# Mutational analysis of a nanobody designed against a DUF695 protein

The target is a DUF695 domain-containing protein from Bacteroidota.

Target sequence: MKYEVYSGIIIRSDYSTFEFMSVGLNGKIPKRIQFTETPWPSIYNLAFGNNKENGDLDDLSISNNGDRNKILATILKAVEDYTDRFPERFVFFSGSTEHRTRLYRMAIGLHFEELSSKFEIYVDVNGEWDFIPFQKGLNIKAFLIKRKFTKFGL

Starting nanobody (VHH), numbered sequentially: QVQLQESGGGLVQAGGSLRLSCAASGQTSSIGQMGWFRQAPGKEREFVALILWSIGVTYYADSVQGRFTISRDNAETTVYLQMNSLKPEDTAVYYCAARRSAGLEITYDFDYWGQGTQVTVSS

Predicted complex (target, then binder):
Amino acid sequence: MKYEVYSGIIIRSDYSTFEFMSVGLNGKIPKRIQFTETPWPSIYNLAFGNNKENGDLDDLSISNNGDRNKILATILKAVEDYTDRFPERFVFFSGSTEHRTRLYRMAIGLHFEELSSKFEIYVDVNGEWDFIPFQKGLNIKAFLIKRKFTKFGL
Amino acid sequence: QVQLQESGGGLVQAGGSLRLSCAASGQTSSIGQMGWFRQAPGKEREFVALILWSIGVTYYADSVQGRFTISRDNAETTVYLQMNSLKPEDTAVYYCAARRSAGLEITYDFDYWGQGTQVTVSS
């Protein structure tokens, strides 16, 4: 992506959590990108939202700080860093709302040639985990991505 | 409808290896997950291994982790179970199973089952 990325990202030593401050129309809002285990050992769930003071993640609230593209670029940077560290892991994600899922679909579609050069990109259309390669115009329920292997990396 | 046919069972000495195959036929495009289960005499059927069909991700029972490997052949709609370092307690009828879909949760409620193939591990 060609957009600016937030600087000063705090990364937990196990790469499970990436934290930054969104700065915009509604002030400074702490954000968290979190990778968590699923029952499938090679699949990790990505969640994004507001970092609550009690340490919980609020992925339901919309902050609307006017920085959508900067946030999306920051999430992509975190996914790149994560999958560089763990190239064997699939990253599964969906929007907490249909609106957010639609935003992810549009961002991936707009930047597909760049993203597909680095990632295998799959989608779940029916919510049944029947993943197919990403295509524009599908009614997508969730996303699954994995870093493409390089000769040097494996 | 999906039909499942297992093969590759038999008698083997402890420490040996066997490779089971399960070929699916019929409306196989609807398969989202396949797996292996086993049942020893007088025991309940138990989970052995699962594979998420579209992307090949696997999950194993603790008792077989590191010894058994599930794999797939997309072109033939076939799943395999490579069983290494076999023990007498692996003796069972092994069943192939398939289901249409799976979420993030692991489930053992499957739609289609094979007839089973006997594996006997002697000391």

All structures and effects on binding described here are computed, not measured.

## 1. I55V/L104I

With the starting nanobody as the template, I55V/L104I is predicted to bind far worse. In the template, I55 in CDR2 rests against target F90, F131 and L144, and L104 in CDR3 meets target T38, F92 and W129. The variant cannot be placed reliably on the target. Both mutations preserve hydrophobicity, which suggests that length or branching matters at one or both sites.

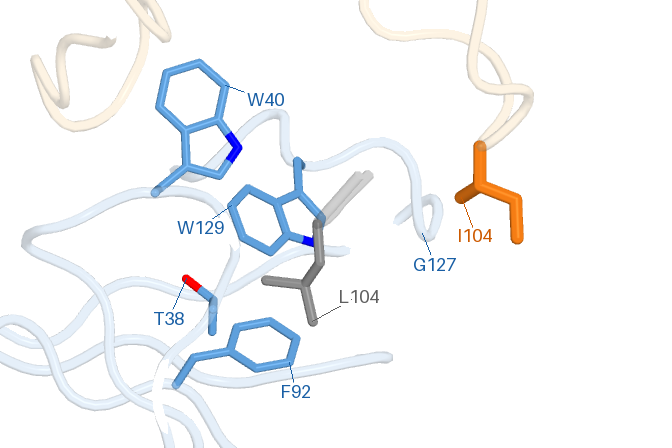
L104I overlaid on the template's pose, with the old side chain in gray, the new in orange, and target residues including T38, F92 and W129 in blue. Each close-up shows one of several predicted models, with close polar atoms joined by dashes; only those that persist from model to model count as bonds in the text.

## 2. V57R/G103Y

Predicted affinity is much lower for V57R/G103Y. Binder V57 in CDR2 normally sits against target W40, I43 and F90, while binder G103 in CDR3 grazes target W40 and W129. No dependable pose emerges for the variant. A charge in the hydrophobic patch, or a large ring replacing glycine, could be responsible.

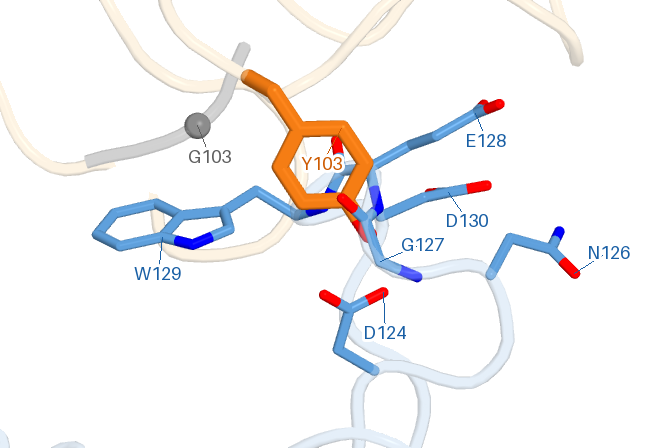
G103Y overlaid on the template's pose, near target G127, E128 and W129.

## 3. S101T/E105R

The CDR3 pair S101T/E105R is inferior by the score. Threonine keeps little of serine's contact with target E128, and arginine only brushes target W40 from a previously unengaged position. Binder Q33 in CDR1 also loses its packing against that tryptophan, so the pair appears to give up more than it gains.

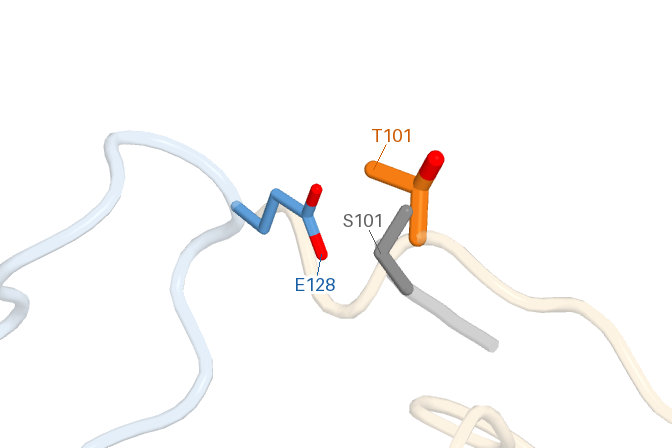
S101T beside target E128.

## 4. S101R/L104M

S101R/L104M is predicted to bind better and becomes the template. Arginine retains the contact with target E128 and reaches target D130 to form a salt bridge, a natural match for this acidic loop. Methionine gives up leucine's contacts with target T38 and F92, keeps W129 and adds a backbone hydrogen bond to W40.

Binder S54 and G103 also gain hydrogen bonds to the target backbone, at W129 and E128 respectively. The improvement cannot be assigned to either mutation alone.

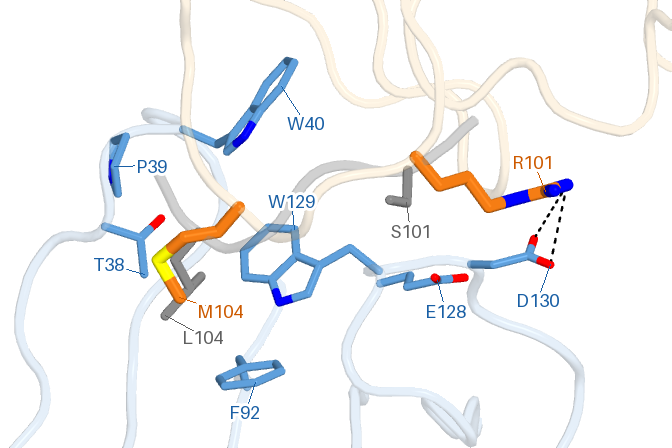
S101R/L104M with target residues including W40, E128, W129 and D130.

## 5. S54I

Against the new template, S54I is far inferior by the score. This CDR2 serine hydrogen-bonds to the backbone of target W129 and F131 and lies against D130 and F131. Isoleucine contacts target Y122 instead, and binder I55 loses target F131. Removing the hydroxyl and adding bulk probably disrupts a close polar fit.

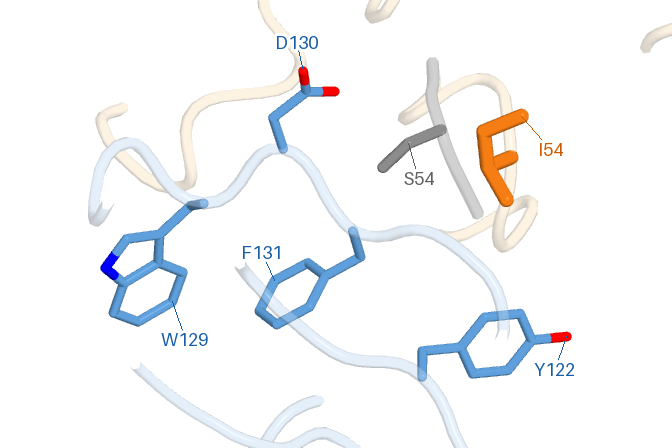
S54I with target Y122, W129, D130 and F131.

## 6. F110M

Predicted affinity is higher with F110M, which joins S101R/L104M in the template. Neither side chain at this CDR3 position makes a lasting contact with the target, so the contacts do not explain the gain. An indirect effect on loop conformation is possible.

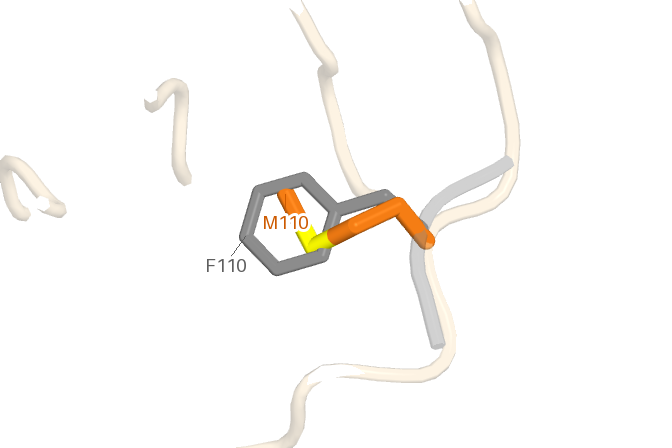
F110M, with no target residue close enough to draw.

## 7. Y59F/R101S

Y59F/R101S is predicted to bind much worse. In the template, Y59 in CDR2 lies against target W40 and P41, and binder R101 pairs with target D130. The variant lacks both the tyrosine hydroxyl and the positive charge, and its placement is uncertain. Loss of the salt bridge is a plausible cost, but the starting design adopts a pose with S101, so Y59F may also contribute.

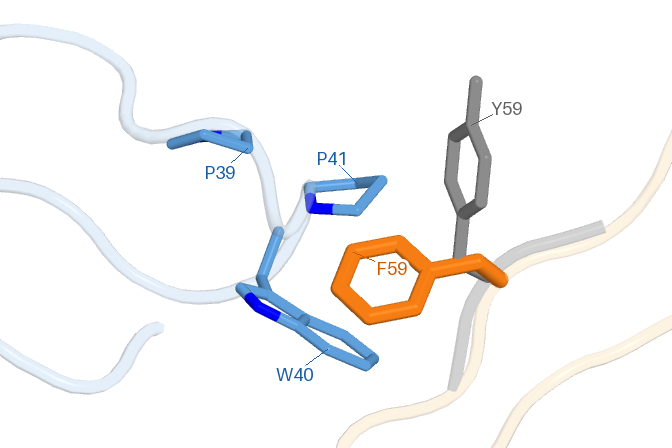
Y59F overlaid on the template's pose, beside target P39, W40 and P41.

## 8. S29F/R99K

S29F/R99K leaves predicted affinity about the same, and the template is retained. Binder positions 29 in CDR1 and 99 in CDR3 have no persistent target contact before or after mutation. The added aromatic ring apparently finds no partner.

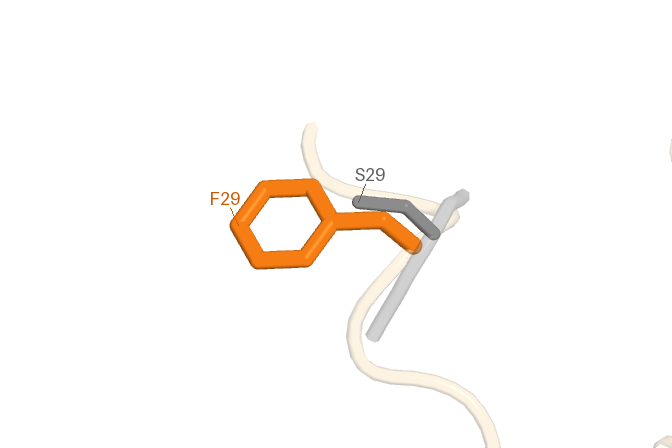
S29F, with no target residue near enough to show.

## 9. R99K

R99K alone is comparable to the template by the score and is not adopted. Lysine preserves the charge and, like arginine, does not steadily engage the target. This implies that S29F is also roughly neutral in trial 8.

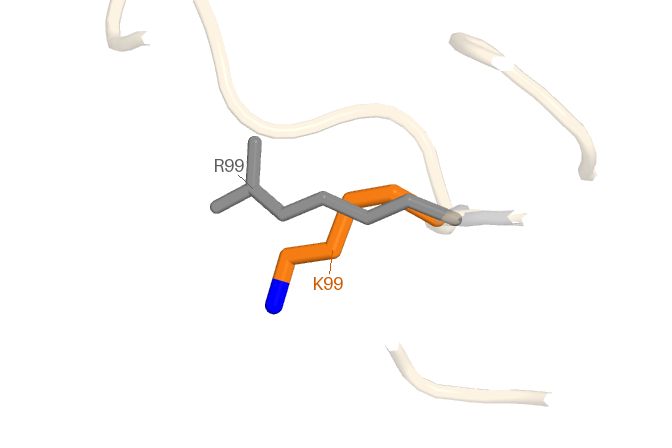
R99K, with no target residue within drawing range.

## 10. S54G

With S54G, predicted affinity is far lower. Glycine loses both hydrogen bonds to the target backbone and keeps only a marginal contact with target F131. Since both a larger and a smaller replacement fare poorly, the serine hydroxyl is probably what matters.

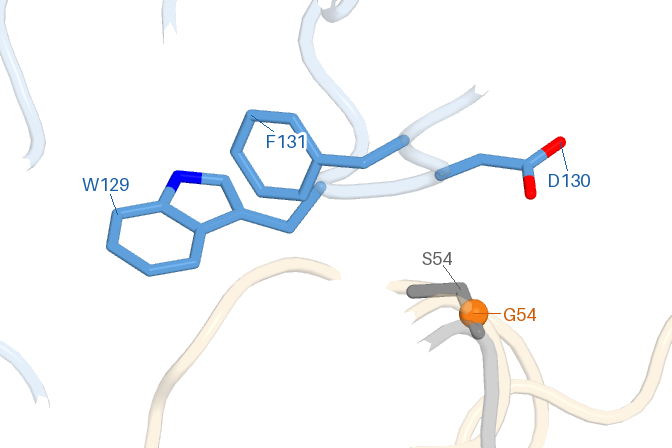
S54G beside target W129, D130 and F131.

## 11. V57Y/I106L

V57Y/I106L is markedly inferior by the score. Tyrosine keeps valine's contacts with target W40, I43 and F90 and adds P41 and S42, while leucine in CDR3 retains target W40 but loses P39. Binder Q33 no longer rests on target W40, and binder S54 loses its hydrogen bond to target W129 and its contact with D130. The added contacts seem to come at the expense of the surrounding fit, although either mutation could be responsible.

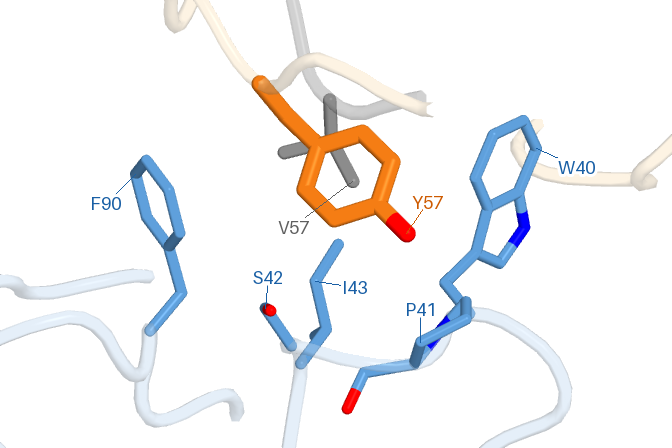
V57Y among target W40, P41, S42, I43 and F90.

## 12. L50I/I55L

The CDR2 pair L50I/I55L is predicted to bind worse. Binder position 50 still meets target W40, but position 55 loses target F90 while keeping F131 and L144. Binder S54 also stops packing against target F131. A new salt bridge between binder R101 and target E128 apparently does not compensate for the altered fit of these isomeric side chains.

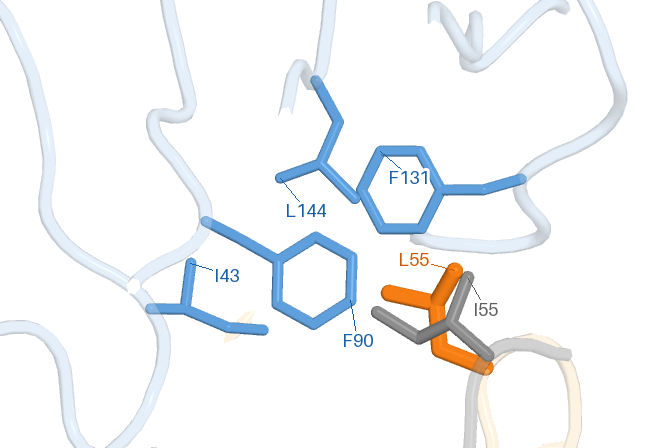
I55L with target I43, F90, F131 and L144.

## 13. L50F/A102Q

L50F/A102Q gives much lower predicted affinity. Phenylalanine contacts target W40 as leucine does, and glutamine in CDR3 only skims target E128 and W129, where alanine skims E128. Binder M104 gains target T38 and F92, while binder S54 loses its packing against target F131. These modest changes do not readily explain so large a drop, though added bulk may strain the fit.

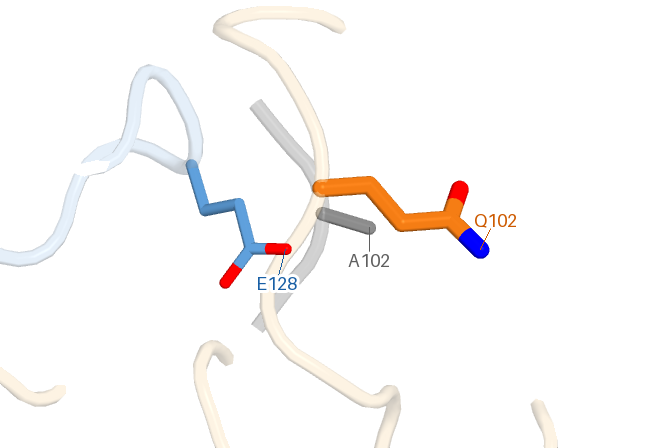
A102Q next to target E128.

## 14. I55Y/R101K

I55Y/R101K is predicted to bind far worse. Tyrosine leaves isoleucine's patch of target F90, F131 and L144 for Y122, I132 and P133. Lysine keeps the charge but loses the salt bridge to target D130 and hardly reaches E128.

The pose shifts, bringing binder F47 onto target P41 and moving binder L52 from target W40 to F131. Binder S54 trades its hydrogen bond to target W129 for one to D130. The ring may be too large for the original site, though its effect is not isolated.

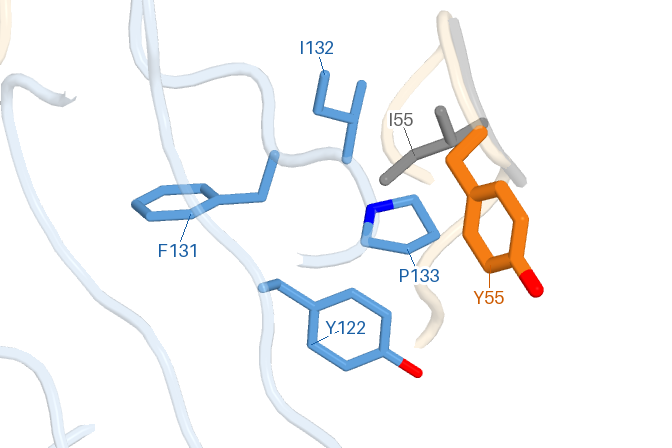
I55Y with the old binder overlaid on the new pose, near target Y122, F131, I132 and P133.

## 15. T58N/A102Y

By the score, T58N/A102Y is far inferior. Before and after mutation, binder position 58 in CDR2 makes only glancing contact with target W40 and P41, as position 102 does with target E128. The contacts leave the result unexplained; altered loop conformation is one possibility.

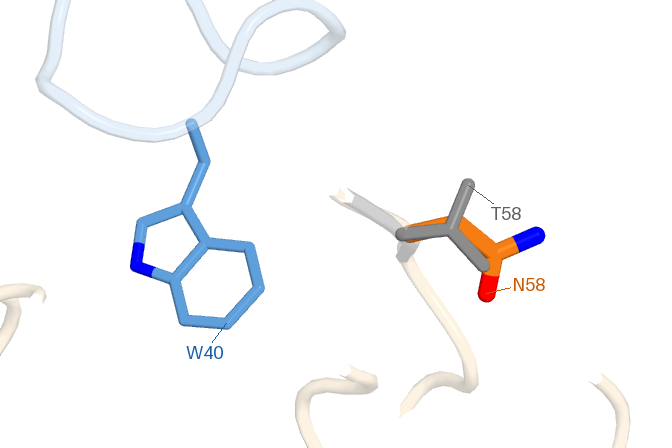
T58N near target W40.

## 16. L52F

For L52F, predicted affinity is much lower. In the template, this CDR2 leucine contacts both target W40 and W129, whereas the variant yields no trustworthy pose. The space between the two tryptophans may be too tight for a rigid phenyl ring.

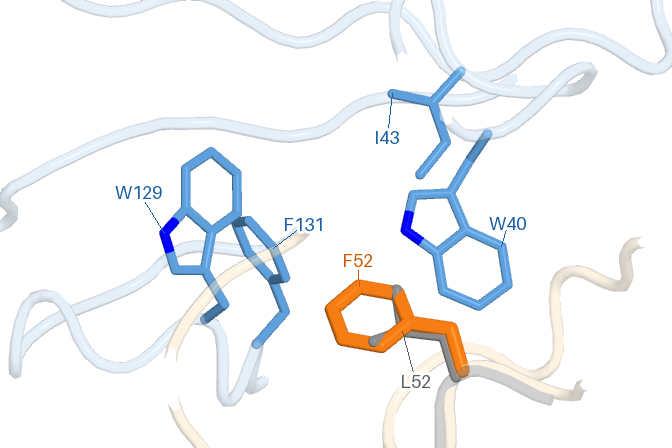
L52F overlaid on the template's pose, among target W40, I43, W129 and F131.

## Best design and target preferences

The best design is S101R/L104M/F110M, from trial 6. It is predicted to bind far better than the starting nanobody, and its interface is modelled with moderate confidence.

Final sequence: QVQLQESGGGLVQAGGSLRLSCAASGQTSSIGQMGWFRQAPGKEREFVALILWSIGVTYYADSVQGRFTISRDNAETTVYLQMNSLKPEDTAVYYCAARRRAGMEITYDMDYWGQGTQVTVSS

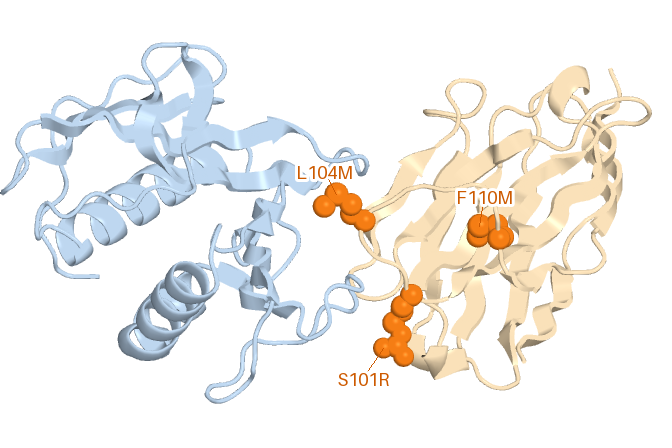
The final complex, with the target in pale blue, the binder in pale orange and the S101R/L104M/F110M side chains as orange spheres.

The predictions favor a binder that surrounds target W40, here with binder Q33, L50, L52, V57, Y59 and I106, and covers target F90, F131 and L144 with binder I55. Aliphatic side chains of the original shapes are preferred at binder positions 50, 52, 55 and 57, with serine at 54 to hydrogen-bond to the target backbone. In CDR3, the favored combination is arginine at 101 facing target E128 and D130, glycine at 103 bonding to the target backbone, and methionine at 104 against target P39 and W129. Methionine is also favored at binder position 110, without steady target contact.

The predictions argue against removing the hydroxyl of binder S54 or enlarging binder L52 to phenylalanine. They also disfavor variants with aromatic rings at binder positions 50, 55 or 57, arginine at 57, larger residues at 102 or 103, or a replacement for R101, although that evidence comes only from paired mutations.